# Side-chain changes in a minibinder for an archaeal aspartic protease

The target is a clan AA aspartic protease from Archaea, or possibly one domain of it.

Target sequence: MGHIYVEALLGDPRRRRVRPVRLLADTGATYLSLPPDLAEELSLRVEGEVELPLADGRAVRAGMALAWLEVSGRGTVVQAAIFDVDEPLLGVMALEALGLAVDPATGELRPTRGFLARA

Starting minibinder: MIIKKFKKKFEEIAKNKDSFEEFMEFQMIFNEPFDNLTEDEQDELLSFWFYFLNLFAEKMKELQ

Structure prediction before any mutation:
Amino acid sequence: MGHIYVEALLGDPRRRRVRPVRLLADTGATYLSLPPDLAEELSLRVEGEVELPLADGRAVRAGMALAWLEVSGRGTVVQAAIFDVDEPLLGVMALEALGLAVDPATGELRPTRGFLARA
Amino acid sequence: MIIKKFKKKFEEIAKNKDSFEEFMEFQMIFNEPFDNLTEDEQDELLSFWFYFLNLFAEKMKELQ
């Protein structure tokens, strides 16, 4: 199975702590999903919780925080769900905020119509 | 006040059924004014942004 990793800059919304991270693109995830250790390293402020359905039908309670997410020189503030995930995931809401989608035929990231309109 | 301008623009975008394209366009202009605000203004905008993103997530679920 092909895995798509995206090189990104991730940080707090004010970009006082920003670092490169590799994100696994995962269209099964709603949000940018971060393990708690990474969220602490970036000094993300958890300001809410959400119950997230997982692909197997289970639910998990995740902390929610804003984070700076930058890919290919374009960045925005997105919501990050913080829970015990094996590795950082780039979910659908974050992909759409960046104007990216996974091409189902090739498994590669491609610009969407919204991304082209931003350019 | 710049906060009221952002709130007004967000509300206009939320009324549109094709709001993700307009939302992404608005995000492109958000970063530059944000950096020039005071910390108190930044905190207010971030609180509003968080609220707005929750509304968008709910709207996306309803459109499915």

Every structure and binding effect described here comes from computation, and none has been measured.

## Round 1: E21->Q, F34->L, L46->T

With E21->Q, F34->L and L46->T together, the binder is predicted to bind worse than its parent, the starting design. In the parent, E21 only grazes the target, F34 rests against target R14, and L46 sits against target P13 and L66.

The variant cannot be placed reliably, so its contacts are unknown. Leucine gives up the flat face of an aromatic ring, and threonine is shorter and more polar than leucine. Either substitution could loosen the fit, but their effects cannot be separated here.

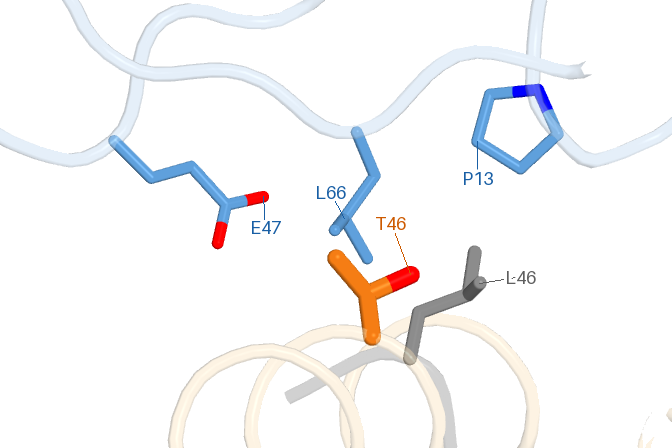
L46->T near target P13, E47 and L66, with the old side chain in gray, the new one in orange and target residues in blue. The close-ups each come from a single predicted structure, whose polar contacts are dashed; the text goes by what most predictions agree on, which may be fewer bonds.

## Round 2: L46->Y

On its own, L46->Y is predicted to bind worse, and again the model finds no dependable arrangement of the two proteins. The parent's leucine, on helix 3, meets the nonpolar side chains of target P13 and L66. Tyrosine adds a broad ring and a hydroxyl that needs a partner. A reasonable inference is that this spot prefers something leucine-sized and fully nonpolar.

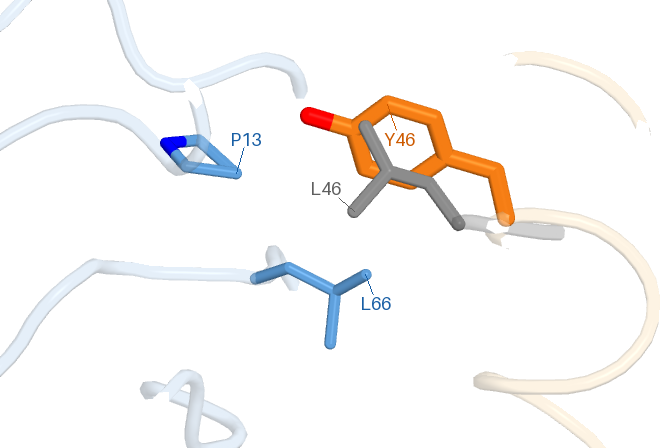
L46->Y beside target P13 and L66, with the variant laid onto the parent's pose.

## Round 3: F20->R, E39->W, N54->L

The combination of F20->R, E39->W and N54->L is predicted to bind worse, and its position on the target is uncertain. In the parent, F20 leans on target E96. Binder E39 forms a salt bridge with target R16 and a hydrogen bond from its own backbone to R14, while binder N54 hydrogen bonds to target Q79.

Tryptophan cannot supply the negative charge, and leucine's side chain cannot hydrogen bond. Both are plausible costs, though neither is tested alone.

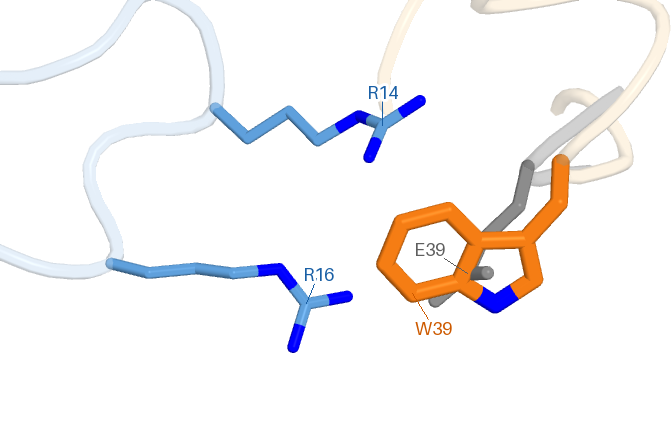
E39->W next to target R14 and R16.

## Round 4: D43->Q, F50->H

Predicted binding is worse after D43->Q and F50->H, with no trustworthy pose to inspect. The parent's D43 makes a salt bridge with target R14, and its F50 covers target M64, A65 and L66. Glutamine removes the charge, while histidine puts a smaller, polar ring over a hydrophobic stretch of strand. Either or both could be responsible.

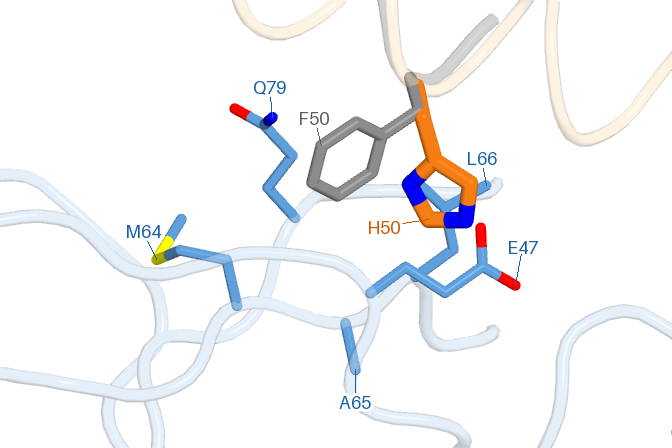
F50->H near target E47, M64, A65, L66 and Q79, with the variant overlaid on the parent's pose.

## Round 5: M24->V, D43->S

Pairing M24->V with D43->S leaves predicted binding about the same, and the parent stays. Binder M24 reaches target A97 and R118, whereas the shorter valine only brushes A97. At binder position 43, serine replaces the salt bridge to target R14 with a hydrogen bond. Binder E39 also stops leaning on R14, and binder M60 loses touch with target M93.

The charge on D43 therefore looks dispensable, at least in this pairing, where a small polar side chain keeps the link to R14.

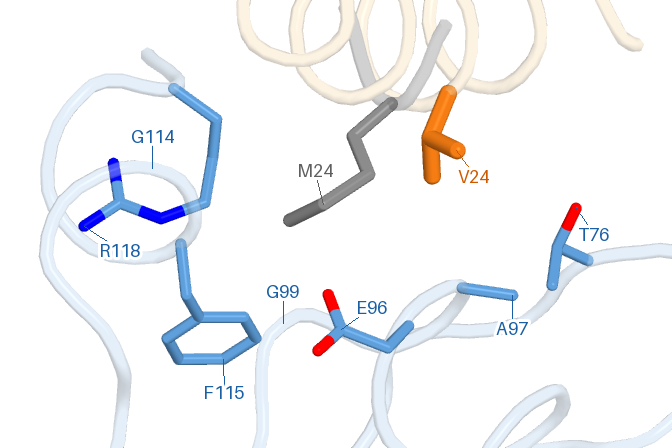
M24->V among target T76, E96, A97, G99, G114, F115 and R118.

## Round 6: D43->N, L46->K

A variant carrying D43->N and L46->K is predicted to bind worse, and it has no well-defined placement. Asparagine gives up the salt bridge to target R14. Lysine brings a positive charge to the spot where leucine meets target P13 and L66, near an arginine-rich loop. Because a neutral residue at 43 is tolerated in round 5, lysine is the likelier culprit, though this pair cannot prove it.

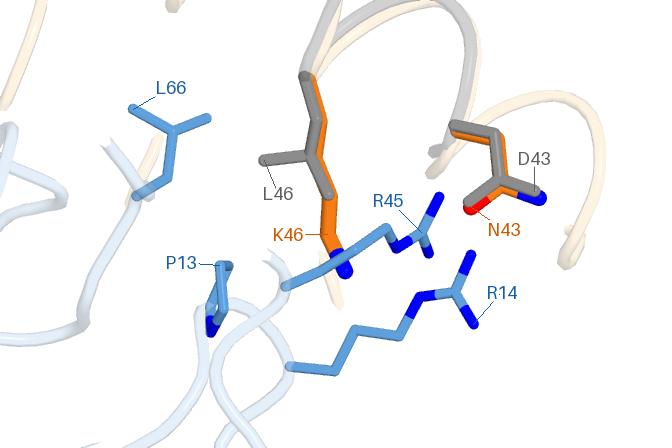
L46->K and D43->N near target P13, R14, R45 and L66, with the variant laid onto the parent's pose.

## Round 7: W49->D

The single change W49->D gives a design predicted to bind worse. The parent's tryptophan lies against target L66 and V77 and hydrogen bonds to the V77 backbone. The variant's pose is unresolved, but aspartate's chemistry suggests a reason. It is short, cannot donate that hydrogen bond, and brings a charge to a nonpolar surface where shedding water would be costly.

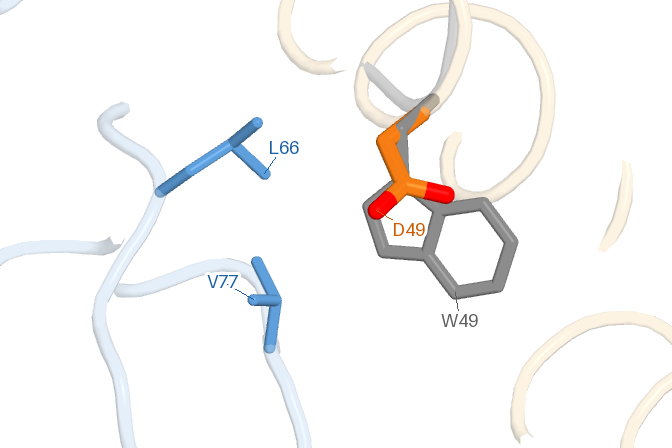
W49->D beside target L66 and V77.

## Round 8: E21->D, L53->I

Together, E21->D and L53->I are predicted to bind about as well as the parent, and they are not kept. Position 21 goes from faint contact with target R113 and G114 to nothing consistent. Binder L53 rests on target V78 and Q79, but I53 meets M64 instead.

The whole binder adopts a different pose, so the similar outcome does not show that isoleucine can do leucine's job in the original one.

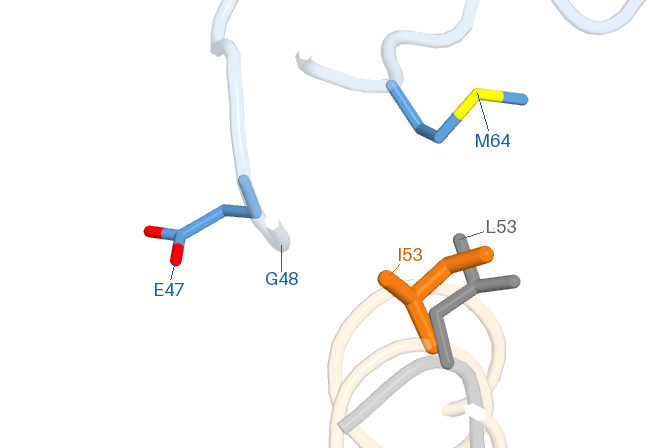
L53->I near target E47, G48 and M64, with the old binder laid onto the new pose.

## Round 9: W49->S, L53->Q

With W49->S and L53->Q, the design is predicted to bind better and becomes the new parent. Serine gives up the tryptophan's contacts with target L66 and V77. Q53 still lies against target V78 and Q79, as leucine did, and now also hydrogen bonds to the backbone of V77 and Q79.

A glutamine amide can both donate and accept hydrogen bonds, which suits the exposed backbone of a strand. It may take over tryptophan's role at V77, with the small, neutral serine leaving it room, but neither change is isolated. On helix 2, binder F23 gains contact with target A97, and binder Q27 adds hydrogen bonds to T76 and V77. Binder E39 no longer leans on target R14.

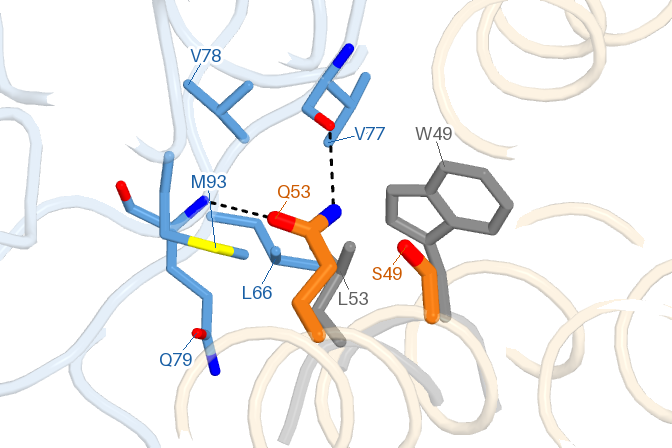
L53->Q and W49->S with target L66, V77, V78, Q79 and M93.

## Round 10: Q27->R

Applied to the new parent, Q27->R is predicted to bind worse. The glutamine side chain hydrogen bonds to target T76 and the backbone of V77, and it touches T76 and A97. Arginine keeps the bond from its own backbone to T76, but its longer side chain lies against target L98 and F115 instead.

Binder M24 also loses contact with target G99, and binder F30 with T76. In this parent, the new contacts apparently fail to repay those lost along the strand.

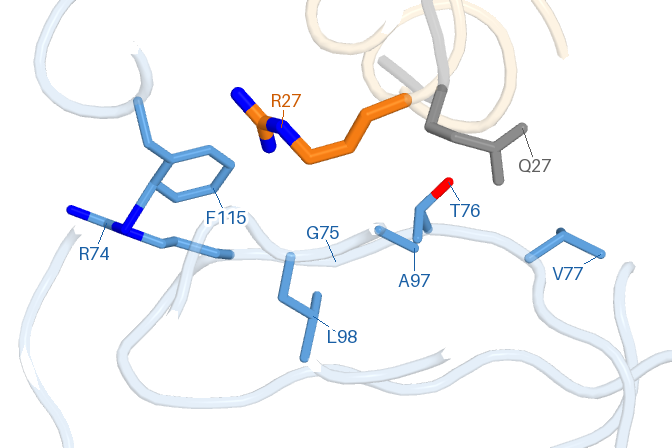
Q27->R among target R74, G75, T76, V77, A97, L98 and F115.

## Round 11: F23->L

F23->L is predicted to bind worse. The binder's phenylalanine reaches A97 on a target helix, while leucine makes no lasting contact. Alanine offers only a methyl group, so the binder probably has to provide the length and bulk to close the gap.

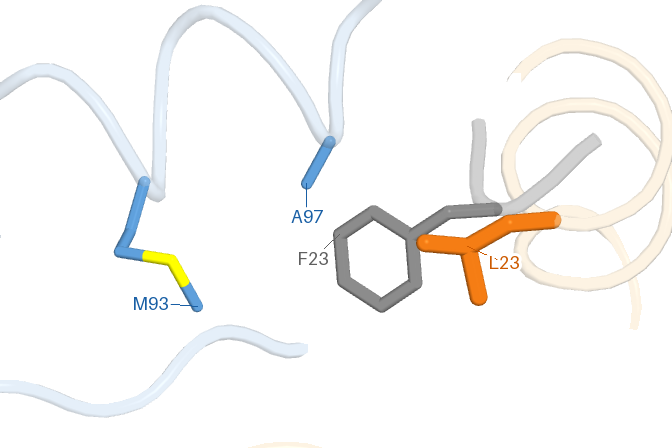
F23->L facing target M93 and A97.

## Round 12: F23->I, D35->Y, F50->L

Combining F23->I, D35->Y and F50->L also yields worse predicted binding. Like leucine, isoleucine at 23 loses target A97. Y35 trades the salt bridge with target R15 for hydrogen bonds to R15 and the P13 backbone, and it lies along R14 and R15. L50 touches target E47, L66 and Q79, but loses M64 and the backbone hydrogen bond to Q79.

Elsewhere, binder M28 gains target F115, while binder F30 loses its links to R15 and T76. The loss at 23 echoes round 11, so the tyrosine and leucine cannot be judged individually.

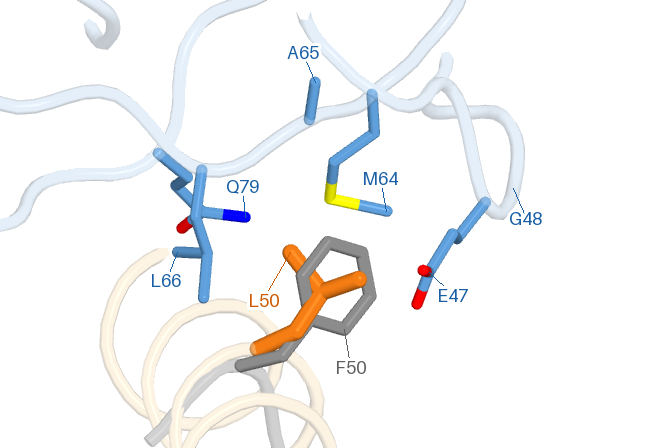
F50->L near target E47, G48, M64, A65, L66 and Q79.

## Round 13: N36->G, F56->Y

The parent is next given N36->G and F56->Y, and the result is predicted to bind worse. Binder position 36 stays clear of the target, and either ring at 56 rests against target M93. The losses appear elsewhere: binder M24 leaves target G114, Q27 no longer nestles against T76, and F30 loses its backbone hydrogen bond to R15.

Glycine's flexibility may unsettle helix 2, but the contacts at the changed positions do not explain the result.

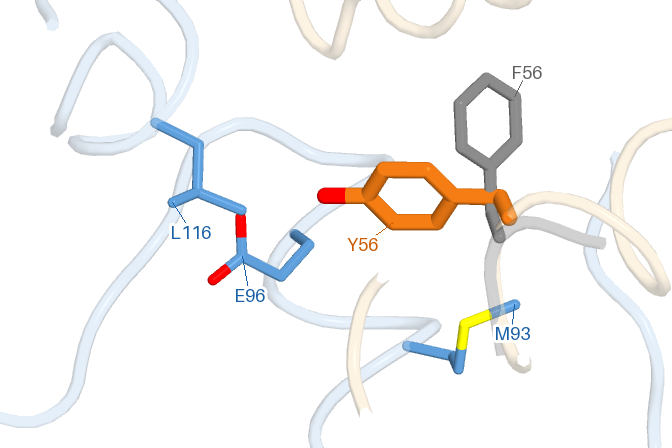
F56->Y near target M93, E96 and L116.

## Round 14: P33->I

P33->I is predicted to bind better, and it is carried forward. Neither residue makes sustained contact with the target, so the effect is probably indirect. Proline lacks the backbone NH used in helical hydrogen bonding, and replacing it may let helix 2 settle differently.

Nearby contacts do shift. Binder N31 now touches and hydrogen bonds to target T76. Binder Q27 loses its packing and its backbone hydrogen bond to T76, and binder F30 loses its backbone bond to R15.

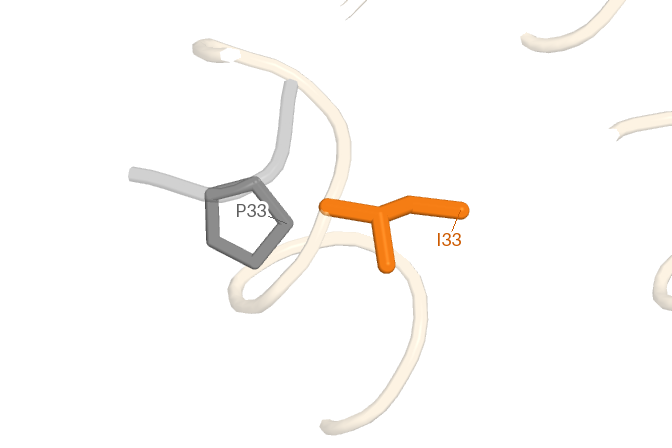
P33->I, with no target residue close enough to be drawn.

## Round 15: F20->K, Q27->R, M60->L

Adding F20->K, Q27->R and M60->L produces a design predicted to bind better, which takes over as the parent. K20 only skims target E96, as F20 did. R27 gives up glutamine's hydrogen bonds to target T76 and V77, but lies against T76 and L98 and hydrogen bonds to the backbone of A97. L60 keeps target M93 and loses V92.

Several other contacts move. Binder F23 swaps target E96 for V78, Q53 gains M93, F56 gains E96, and N31 loses T76.

Q27->R alone is unfavorable in round 10, where it makes no bond to A97. Its value may depend on I33 and the accompanying changes, or those changes may supply the gain themselves.

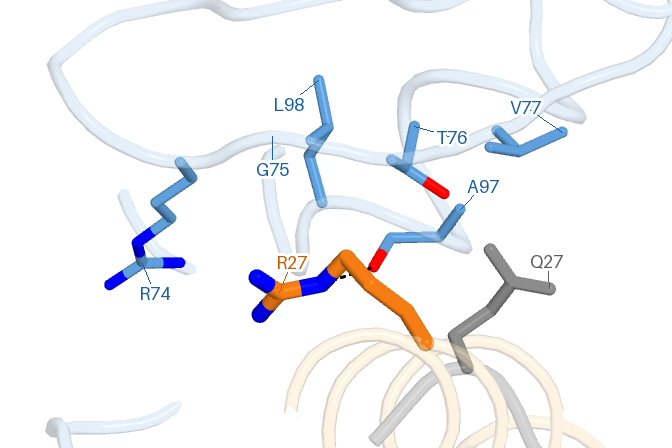
Q27->R with target R74, G75, T76, V77, A97 and L98.

## Round 16: E22->T, F56->Y, A57->G

The set E22->T, F56->Y and A57->G is predicted to bind far worse. Binder position 22 remains away from the target. Y56 keeps target M93 and exchanges packing against E96 for a hydrogen bond. A57 fits against target Y31 and M93, whereas glycine only grazes the area.

Binder K20, R27 and L60 gain contact with target E96, A97 and T30 respectively, but F23 loses V78 and R27 loses L98. Removing alanine's methyl group may both open a gap and weaken helix 3. However, F56->Y also features in the unfavorable round 13, so glycine cannot take all the blame.

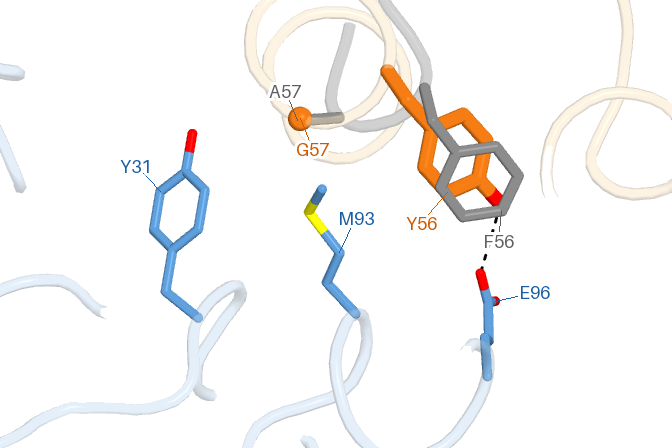
F56->Y and A57->G beside target Y31, M93 and E96.

## Round 17: Q42->N

By itself, Q42->N is predicted to bind far worse, and the binder can no longer be placed with confidence. The parent's Q42 hydrogen bonds to target R14. Asparagine carries the same amide on a side chain one methylene shorter, which suggests that this contact depends on precise reach.

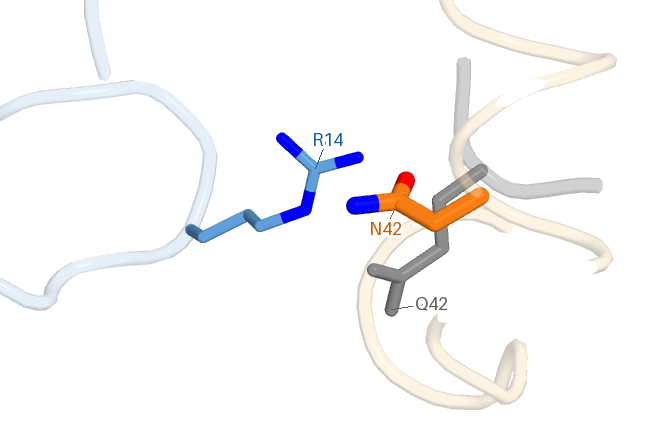
Q42->N near target R14, with the variant overlaid on the parent's pose.

## The final design

The best design comes from round 15 and carries F20->K, Q27->R, P33->I, W49->S, L53->Q and M60->L. It is predicted to bind far better than the starting design, with a confidently modelled interface.

Final minibinder: MIIKKFKKKFEEIAKNKDSKEEFMEFRMIFNEIFDNLTEDEQDELLSFSFYFQNLFAEKLKELQ

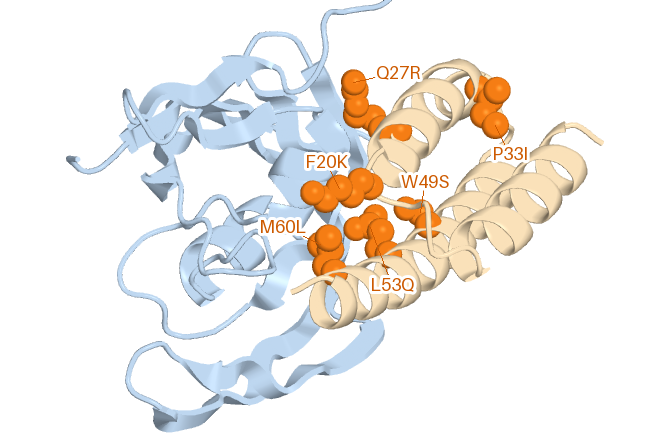
The whole final complex, with the target in pale blue, the binder in pale orange and side chains that differ from the start as orange spheres.

## What this target wants from a binder

At the target's R14–R16 loop, the predictions favor acidic and polar partners: binder D35 for R15, E39 for R16, and Q42 and D43 for R14, with F34 alongside. Glutamine's length at 42 appears especially important, while serine may suffice at 43.

Over target P13, M64 and L66, they favor nonpolar side chains, with leucine at 46 and phenylalanine at 50. Along target V77–Q79, amides supply hydrogen bonds through binder N54 and Q53, the latter paired with a small serine at 49.

Around target M93–L98, the favored design places F23, F56, A57 and L60 against the surface, with the large ring at 23 best supported by the evidence. Arginine at 27 appears to suit only some backgrounds. Away from the contact surface, isoleucine is preferred to proline at 33.

The predictions argue against tyrosine at 46, aspartate at 49 and shorter side chains at 23 or 42. More tentatively, they also discourage polar residues at 46 or 50, tyrosine at 56 and new glycines in the helices.